Q: How does a nanobody grip helices where asparagines and charged residues surround small greasy patches?

A: It has to cover those patches while giving any buried polar groups hydrogen-bond partners. The target here is a tetratricopeptide repeat protein from Brachyspira. Every structure and binding verdict is computed, not measured.

Q: The target sequence is: CNLGQYEEAIKDYNKTMELDHNESSDVYNNRGIAKYNLGQHEEAIKDYNKAIELNPNESAAYNNRGAAKKKLGQYEDALKDCKNALELCPNDKLFKENIKNIQNQYGLR

The starting nanobody is: EVQLQASGGGLVQAGGSLRLSCAASRSISRINIMGWYRQAPGKQRELVASILSNGDTIYPDSVKGRFAISRDNAENTVYLQMNSLKPEDTAVYYCNTQRSVTDQFWGQGTQVTVSS

The predicted pose of the binder on its target:
């Protein structure tokens, strides 16, 4: 048994799976945005959930899910998602503006 | 930061076709989502076609089978082929690029008028 070749093949497979997960996360996130644009906010959230499952560090997916939740009147959950997006990407001006708008308009902290 | 210019609108008889073009001021190869929207007088702007970075396309039922979005990364241009046009397709058509539901850029619109 050639353990060296086996270990090298495992490393290549793991790297390939990591790339597949990130690409799949982007596909779900983008599909969610398109569903959001169609007004299908609940279906968009399902896609954003899958994007986050595949890449928990995808700050855009949290921000997008927050926007969909805001459309559904789920303002506290929307704020949590926007804050998660900002925590992942602290200098993002849009995430900061989204949080401020929700807090001011709907009286949340 | 991308600037978008839509063109190709005009007057067409019902049943006819038009092809809209949306030229981008810089490369569109890394843009996640590009789309076409329309707004008729007194109505809200609505999506009519999206094309994702992986080439997938999405359409509302109202235009499915009649409209086709495509992109040409070498020309930095997105197209909307509109076939079997109906008077209810009359609207100003806008293209956009989008990175998130809140991060998007719009082009100037082009008028499409479909006479019966």
């Amino acid at each position: 048994c050639n353990l060296g070749q086996y270990e090298e093949a495992i490393k290549d497979y793991n790297k390939t799976m990591e790339l597949d997960h990130n690409e799949s996360s982007d596909v779900y996130n983008n599909r969610g945005i398109a569903k959001y644009n169609l007004g299908q906010h609940e279906e968009a959230i399902k896609d954003y959930n899958k994007a986050i499952e595949l890449n928990p560090n995808e700050s855009a997916a949290y921000n997008n899910r927050g926007a969909a939740k805001k459309k559904l009147g789920q303002y506290e959950d929307a704020l949590k998602d926007c804050k998660n997006a900002l925590e992942l990407c602290p200098n993002d001006k849009l995430f900061k503006e989204n949080i401020k708008n929700i807090q001011n308009q709907y009286g949340l902290r | 930061e991308v600037q978008l210019q839509a063109s190709g609108g005009g007057l067409v008889q019902a049943g006819g076709s038009l092809r809209l073009s949306c030229a981008a001021s810089r490369s569109i190869s890394r843009i996640n989502i590009m789309g076409w929207y329309r707004q008729a007088p007194g109505k809200q702007r609505e999506l009519v076609a999206s094309i994702l970075s992986n080439g997938d396309t999405i359409y509302p039922d109202s235009v499915k089978g009649r409209f086709a979005i495509s992109r040409d990364n070498a020309e930095n241009t997105v197209y909307l082929q509109m076939n079997s046009l109906k008077p209810e397709d009359t609207a100003v058509y806008y293209c956009n690029t989008q990175r998130s539901v809140t991060d998007q850029f719009w082009g100037q619109g082009t008028q499409v008028t479909v006479s019966s």

How are residues named?

A: Numbering runs sequentially along each chain, not by an antibody scheme. Edited residues are the binder's, and those they touch are the target's. Each trial is compared with the parent sequence, the best so far.

Q: The first trial edits Asn54 to Tyr in CDR2, and Ser100 to Val and Thr102 to Glu in CDR3. Asn54 grazes Val27; Ser100 grazes target Ile33, Asn63 and Asn64; Thr102 hydrogen-bonds to Asn63. What's the verdict?

A: Favorable: much stronger predicted binding, so this becomes the parent sequence. The pose shifts. Tyr54 meets Leu19, Glu23 and Val27, Val100 covers Ala60, and Glu102 keeps the Asn63 bond while reaching Leu94. Extra packing may help, though no single edit can be credited.

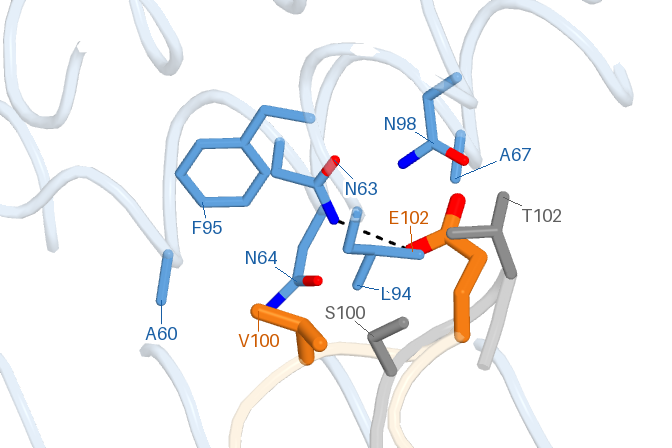
Thr102 to Glu and Ser100 to Val near Ala60, Asn63 and Leu94, with old side chains gray, new ones orange and target residues blue. Only one of the repeated predictions is pictured each time, with dashes for its possible hydrogen bonds; a bond that most other predictions lack is treated as absent in the text.

Q: In CDR1, Ile31 rests on Asp26 and its backbone bonds to Asn30. Which way does Ile31 to Met shift affinity?

A: Sharply downward, the prediction says, with no reliable pose. Losing a branched side chain may loosen the loop.

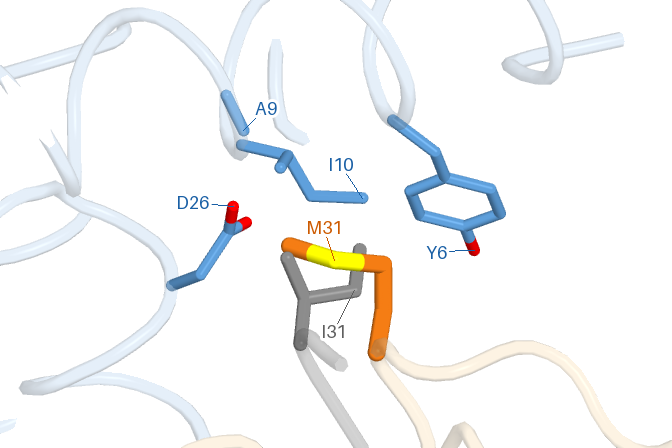
Ile31 to Met near target Tyr6 and Asp26.

Q: Val101 nestles against target Ile33, Tyr36 and Asn64, its backbone bonding to Asn64. Up, down or flat after Val101 to Leu?

A: Predicted far down, and no convincing complex forms. Leucine may reach too far for this niche.

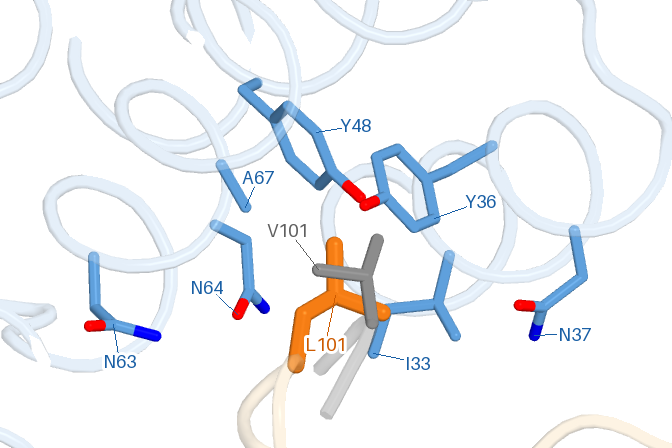
Val101 to Leu near target Ile33, Tyr36 and Asn64.

Q: Rate Ile31 to Thr with Ile33 to Phe. Ile31 touches Asp26 and Asn30; binder Ile33 lies against target Asn30, Ile33 and Ala34.

A: The pair is predicted to help and joins the parent sequence. Both keep their contacts, Phe33 adds a backbone bond to Asn30, and binder Leu47 reaches Ala34. Threonine may suit the acidic neighbor, or the ring may cover the helix better.

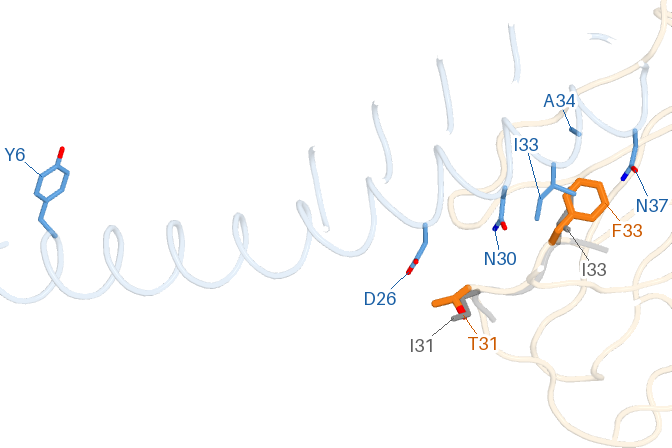
Ile33 to Phe and Ile31 to Thr near target Asp26, Asn30 and Ile33.

Q: Asn32 only brushes Asn30. Arg99 forms salt bridges with Asp26 and Glu58 and backbone bonds to Asn29 and Asn64. Is Asn32 to Leu with Arg99 to Leu favorable?

A: No, it is predicted to be very unfavorable. In a shifted pose, Leu32 finds Tyr6, Tyr13, Asn30 and target Ile33, but Leu99 makes only glancing contact. The new packing probably cannot repay the lost charge pairing.

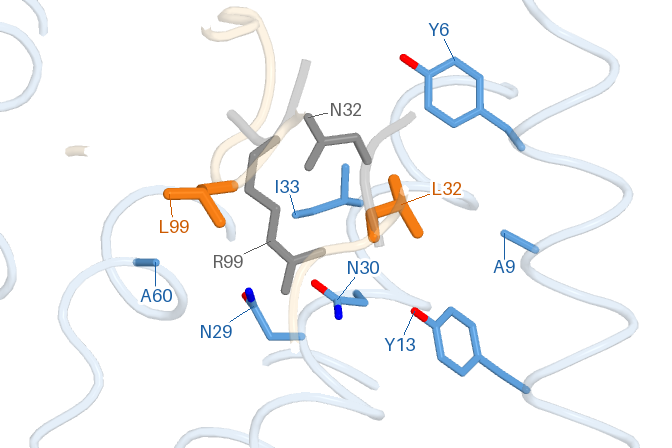
Arg99 to Leu and Asn32 to Leu near target Tyr13, Asn29 and Asn30.

Q: Tyr54 now hydrogen-bonds to Glu23 and leans on Val27. Does the Tyr54 to Thr variant hold on as well?

A: No, its predicted grip is far weaker. The binder moves, Thr54 lands on Asp12, and CDR1 loses several contacts. Branching near the backbone may suit this position poorly.

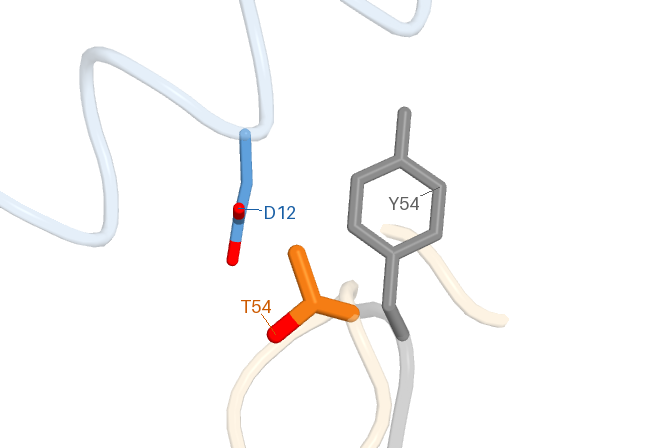
Tyr54 to Thr near target Asp12, with the old binder overlaid on the new pose.

Q: Arg99 pairs with the two acids, Val101 fills its niche, and Glu102 bonds to Asn63 and Asn98 beside Leu94. What's the verdict on Arg99 to Phe, Val101 to Ile and Glu102 to Leu?

A: Unfavorable: much weaker predicted binding, with no trustworthy pose. Removing two polar partners could leave target groups unsatisfied.

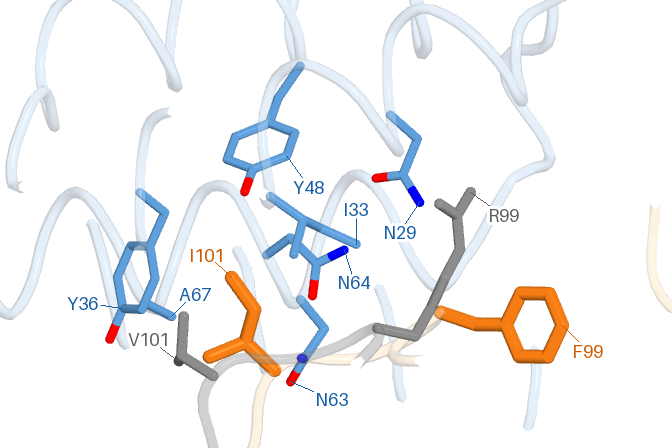
Val101 to Ile and Arg99 to Phe near target Asn29, Tyr36 and Asn64.

Q: Predict the direction for Phe33 to Ile, Val101 to Gly and Glu102 to Ala. These touch target Ile33, Tyr36 and Asn63, respectively, among others.

A: Downward; affinity likely drops steeply. The placement is uncertain, perhaps because shrinking three side chains removes too much contact.

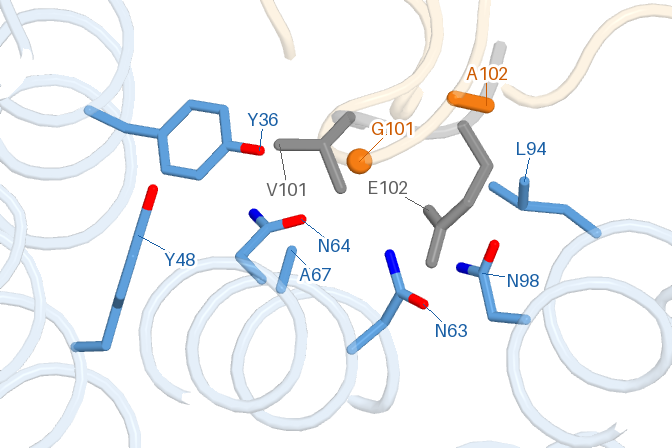
Val101 to Gly and Glu102 to Ala near target Tyr36, Asn63 and Asn98.

Q: Leu52 lies on Asn30 and Arg31, while Arg99 and Val101 hold the acids and the niche. Up, down or flat after Leu52 to Asp, Arg99 to Gln and Val101 to Leu?

A: Far down in the prediction, without a settled pose. Leu101 alone already fares this badly, so the other edits cannot be judged.

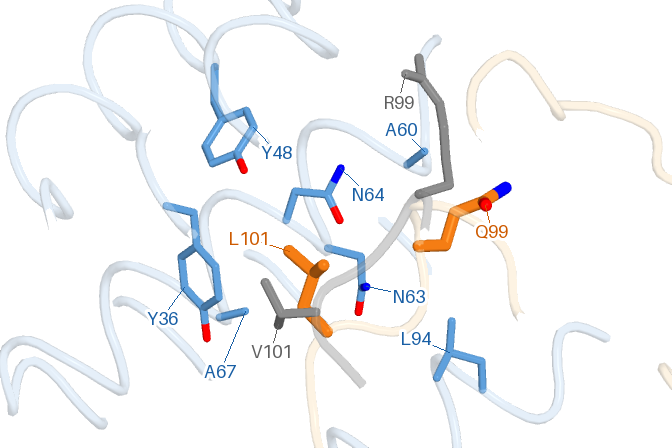
Val101 to Leu and Arg99 to Gln near target Tyr36, Ala60 and Asn64.

Q: Rate Arg99 to Tyr alone, replacing the partner of Asp26 and Glu58.

A: It hurts predicted binding badly. Tyr99 hydrogen-bonds to Glu58, touches Ala60 and keeps the Asn64 backbone bond, but both salt bridges vanish. These acids apparently want a positive charge.

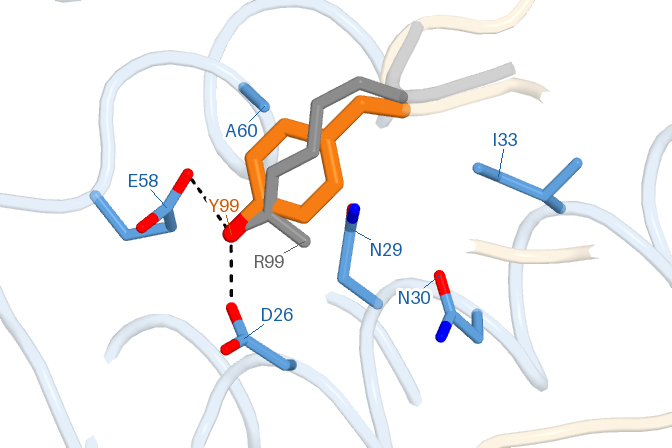
Arg99 to Tyr near target Asp26, Glu58 and Ala60.

Q: Tyr54 touches Glu23 and Val27, and Val101 sits against Tyr36. Is Tyr54 to Leu with Val101 to Ile favorable?

A: No, strongly unfavorable as modelled. Leu54 keeps only Val27, while Ile101 retains valine's contacts and adds Ala67. Crowding, or losing a polar group at 54, could be responsible.

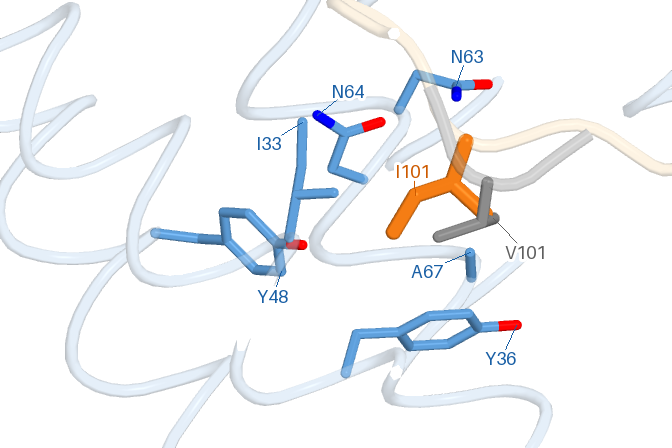
Val101 to Ile near target Tyr36, Asn64 and Ala67.

Q: Phe33 covers the helix around Asn30, Tyr54 bonds to Glu23, and Glu102 to Asn63 and Asn98. With Phe33 to Ile, Tyr54 to Asn and Glu102 to Asn, does the binder hold on as well?

A: Yes, about as well by prediction, and the parent sequence stays. Binder Ile33 keeps the packing, Asn102 keeps both bonds, and Asn54 touches only Val27. Binder Ser53 gains bonds to Asn30, perhaps offsetting losses.

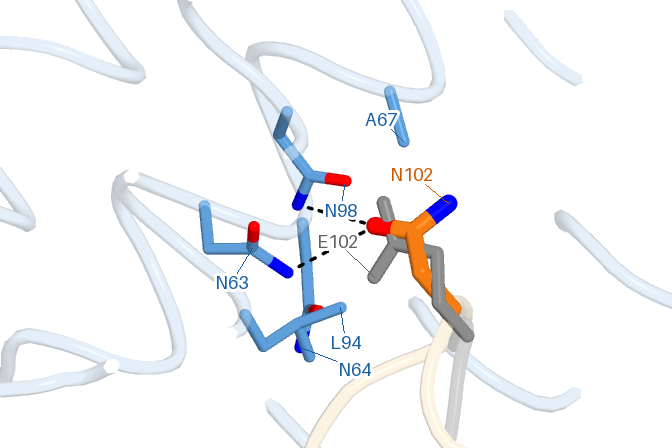
Glu102 to Asn near target Asn63, Leu94 and Asn98.

Q: What's the verdict on Tyr54 to Asn alone, replacing the ring on Glu23 and Val27?

A: Favorable: stronger predicted binding, making this the parent sequence. Asn54 keeps Val27, and Ser53 again bonds to Asn30, plausibly because CDR2 settles closer. So the first trial's gain probably came from CDR3, and the previous trial's other two edits together seem to cost something.

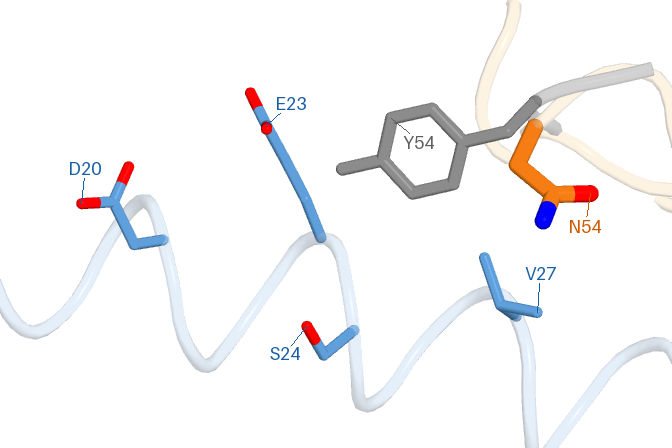
Tyr54 to Asn near target Glu23 and Val27.

Q: Thr31 touches Asp26 and Asn30, and Gln98 rests on target Ile33. Which direction for Thr31 to Ser with Gln98 to Phe?

A: Downward; affinity likely falls a long way, and no dependable pose emerges. The ring may not fit, or serine may brace CDR1 less well.

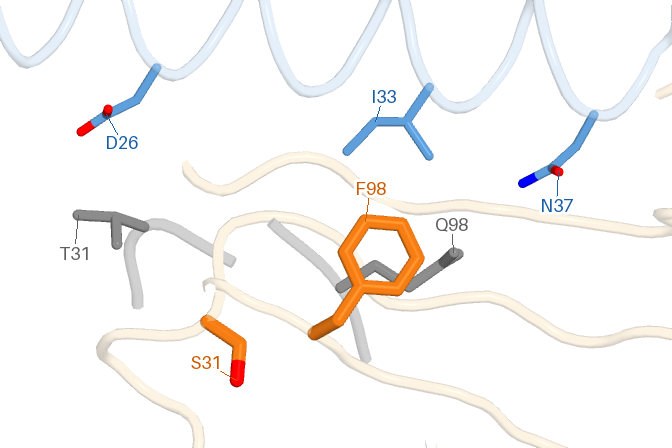
Gln98 to Phe and Thr31 to Ser near target Asp26, Ile33 and Asn37, overlaid on the earlier pose.

Q: Ser53 bonds to Asn30 through backbone and side chain, and Val101's backbone bonds to Asn64. Up, down or flat after Ser53 to Ile and Val101 to Pro?

A: Far down, as computed. Ile53 merely touches Val27, and Pro101 still packs on Tyr36 and Asn64. All those bonds disappear, a likely cause: isoleucine has no hydroxyl, and proline no backbone NH.

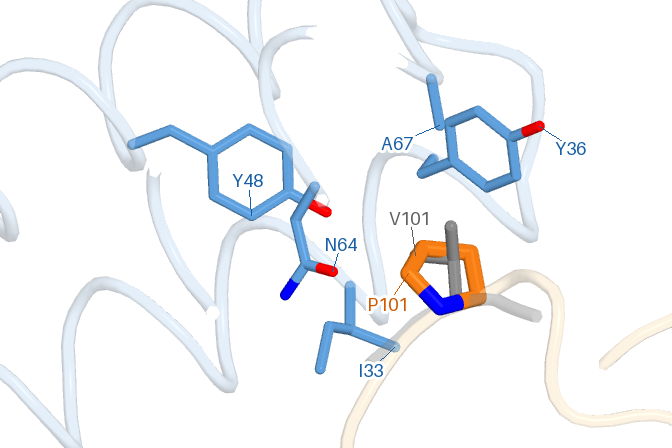
Val101 to Pro near target Tyr36 and Asn64.

Q: Rate Thr31 to Ala, Phe33 to Leu and Val101 to Gly, whose contacts include Asp26, Ala34 and Tyr36, respectively.

A: They hurt greatly in the model. The pose shifts, Ala31 loses steady contact, Leu33 keeps only target Ile33, and Gly101 skims Tyr36 and Ala67. Both loops probably lose their footing.

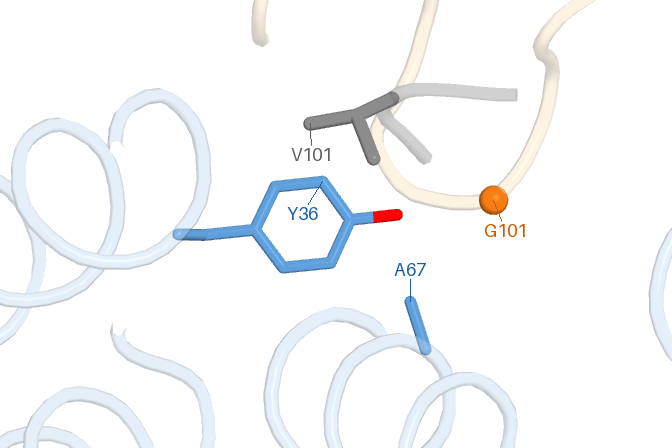
Val101 to Gly near target Tyr36 and Ala67, with the old binder overlaid on the new pose.

Q: Leu52 touches Asn30 and Arg31; Val100 touches Ala60 and Leu94. Is Leu52 to Tyr with Val100 to Leu favorable?

A: No, predicted binding is much weaker. Tyr52 adds Val27, and Leu100 trades Leu94 for Asn63 and Phe95. But Ser53 loses a bond to Asn30 and Leu47 loses Ala34 and Asn37, suggesting the bulk disturbs its neighbors.

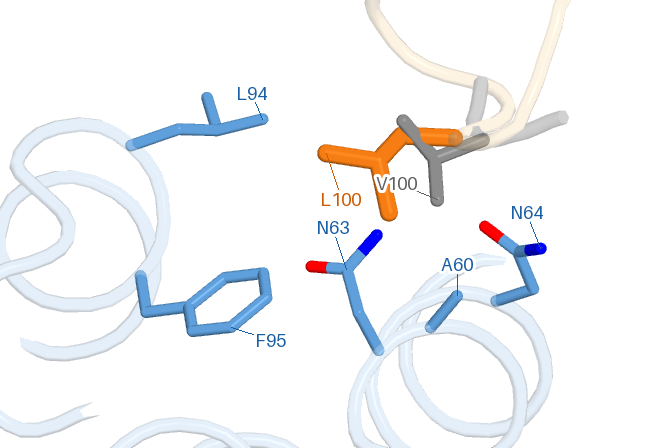
Val100 to Leu near target Ala60, Leu94 and Phe95.

Q: Binder Arg30 has no steady target contact. Does Arg30 to Ser hold on as well?

A: No, it is predicted to hold less well. Serine makes no steady contact either, so the contacts don't explain this.

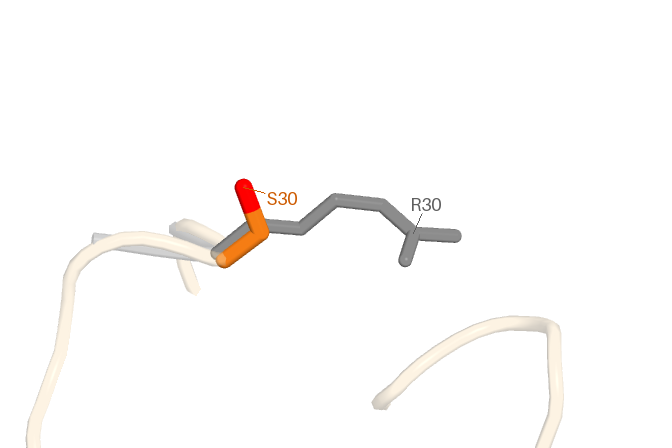
Arg30 to Ser, with no target residue close enough to draw.

Q: Phe33 lies on target Asn30, Ile33 and Ala34, and Leu52 on Asn30 and Arg31. What's the verdict on Phe33 to Trp with Leu52 to Val?

A: Unfavorable: much weaker predicted binding. Both keep their partners, but Ser53 loses a bond to Asn30. The fit around that asparagine may be sensitive to shape.

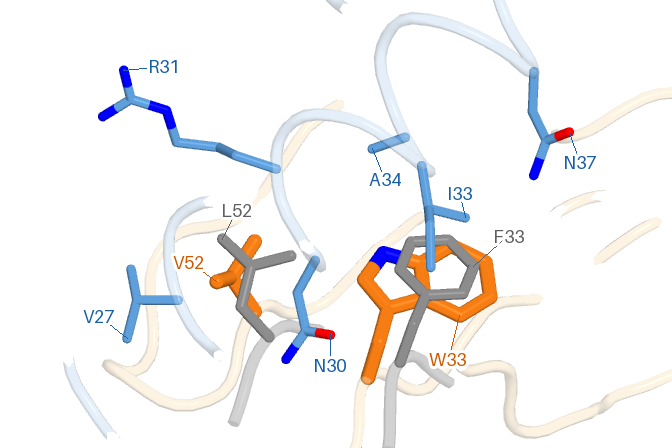
Phe33 to Trp and Leu52 to Val near target Asn30, Arg31 and Ile33.

Q: Which design is best overall?

A: The one that restores Asn54 and carries Thr31, Phe33, Val100 and Glu102. Its interface is confidently modelled, and its predicted binding is far stronger than the start's.

Its sequence is: EVQLQASGGGLVQAGGSLRLSCAASRSISRTNFMGWYRQAPGKQRELVASILSNGDTIYPDSVKGRFAISRDNAENTVYLQMNSLKPEDTAVYYCNTQRVVEDQFWGQGTQVTVSS

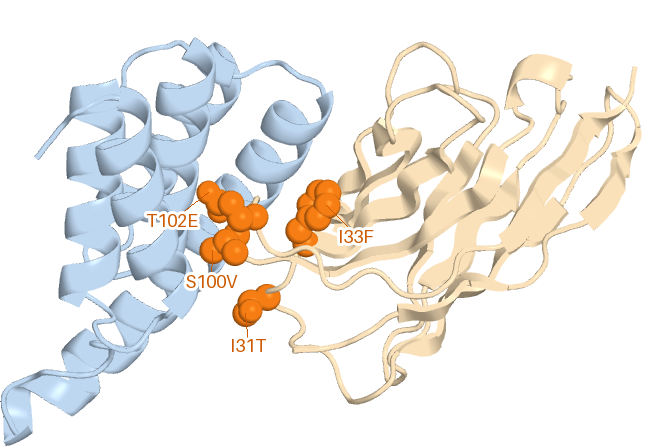
The final complex, with the target pale blue, the binder pale orange and side chains differing from the start as orange spheres.

Q: What does this target want from a binder?

A: In CDR3, the predictions favor Arg99 between target Asp26 and Glu58, Val100 over Ala60 and Leu94, compact Val101 against Tyr36 and Asn64, and a polar residue at 102, preferably Glu, for Asn63 and Asn98. Around target Asn30, they favor binder Thr31 and Ser53 for hydrogen bonds, Phe33 and Leu52 for packing, and Asn at 54. The binder's framework residues Tyr37, Leu47 and Pro60, never edited, cover target Asn37 and Leu38.

They disfavor removing the charge at 99, Met at 31, Leu at 101, Thr at 54 and Ser at 30. Added bulk often comes with weaker predicted binding, even when it makes new contacts.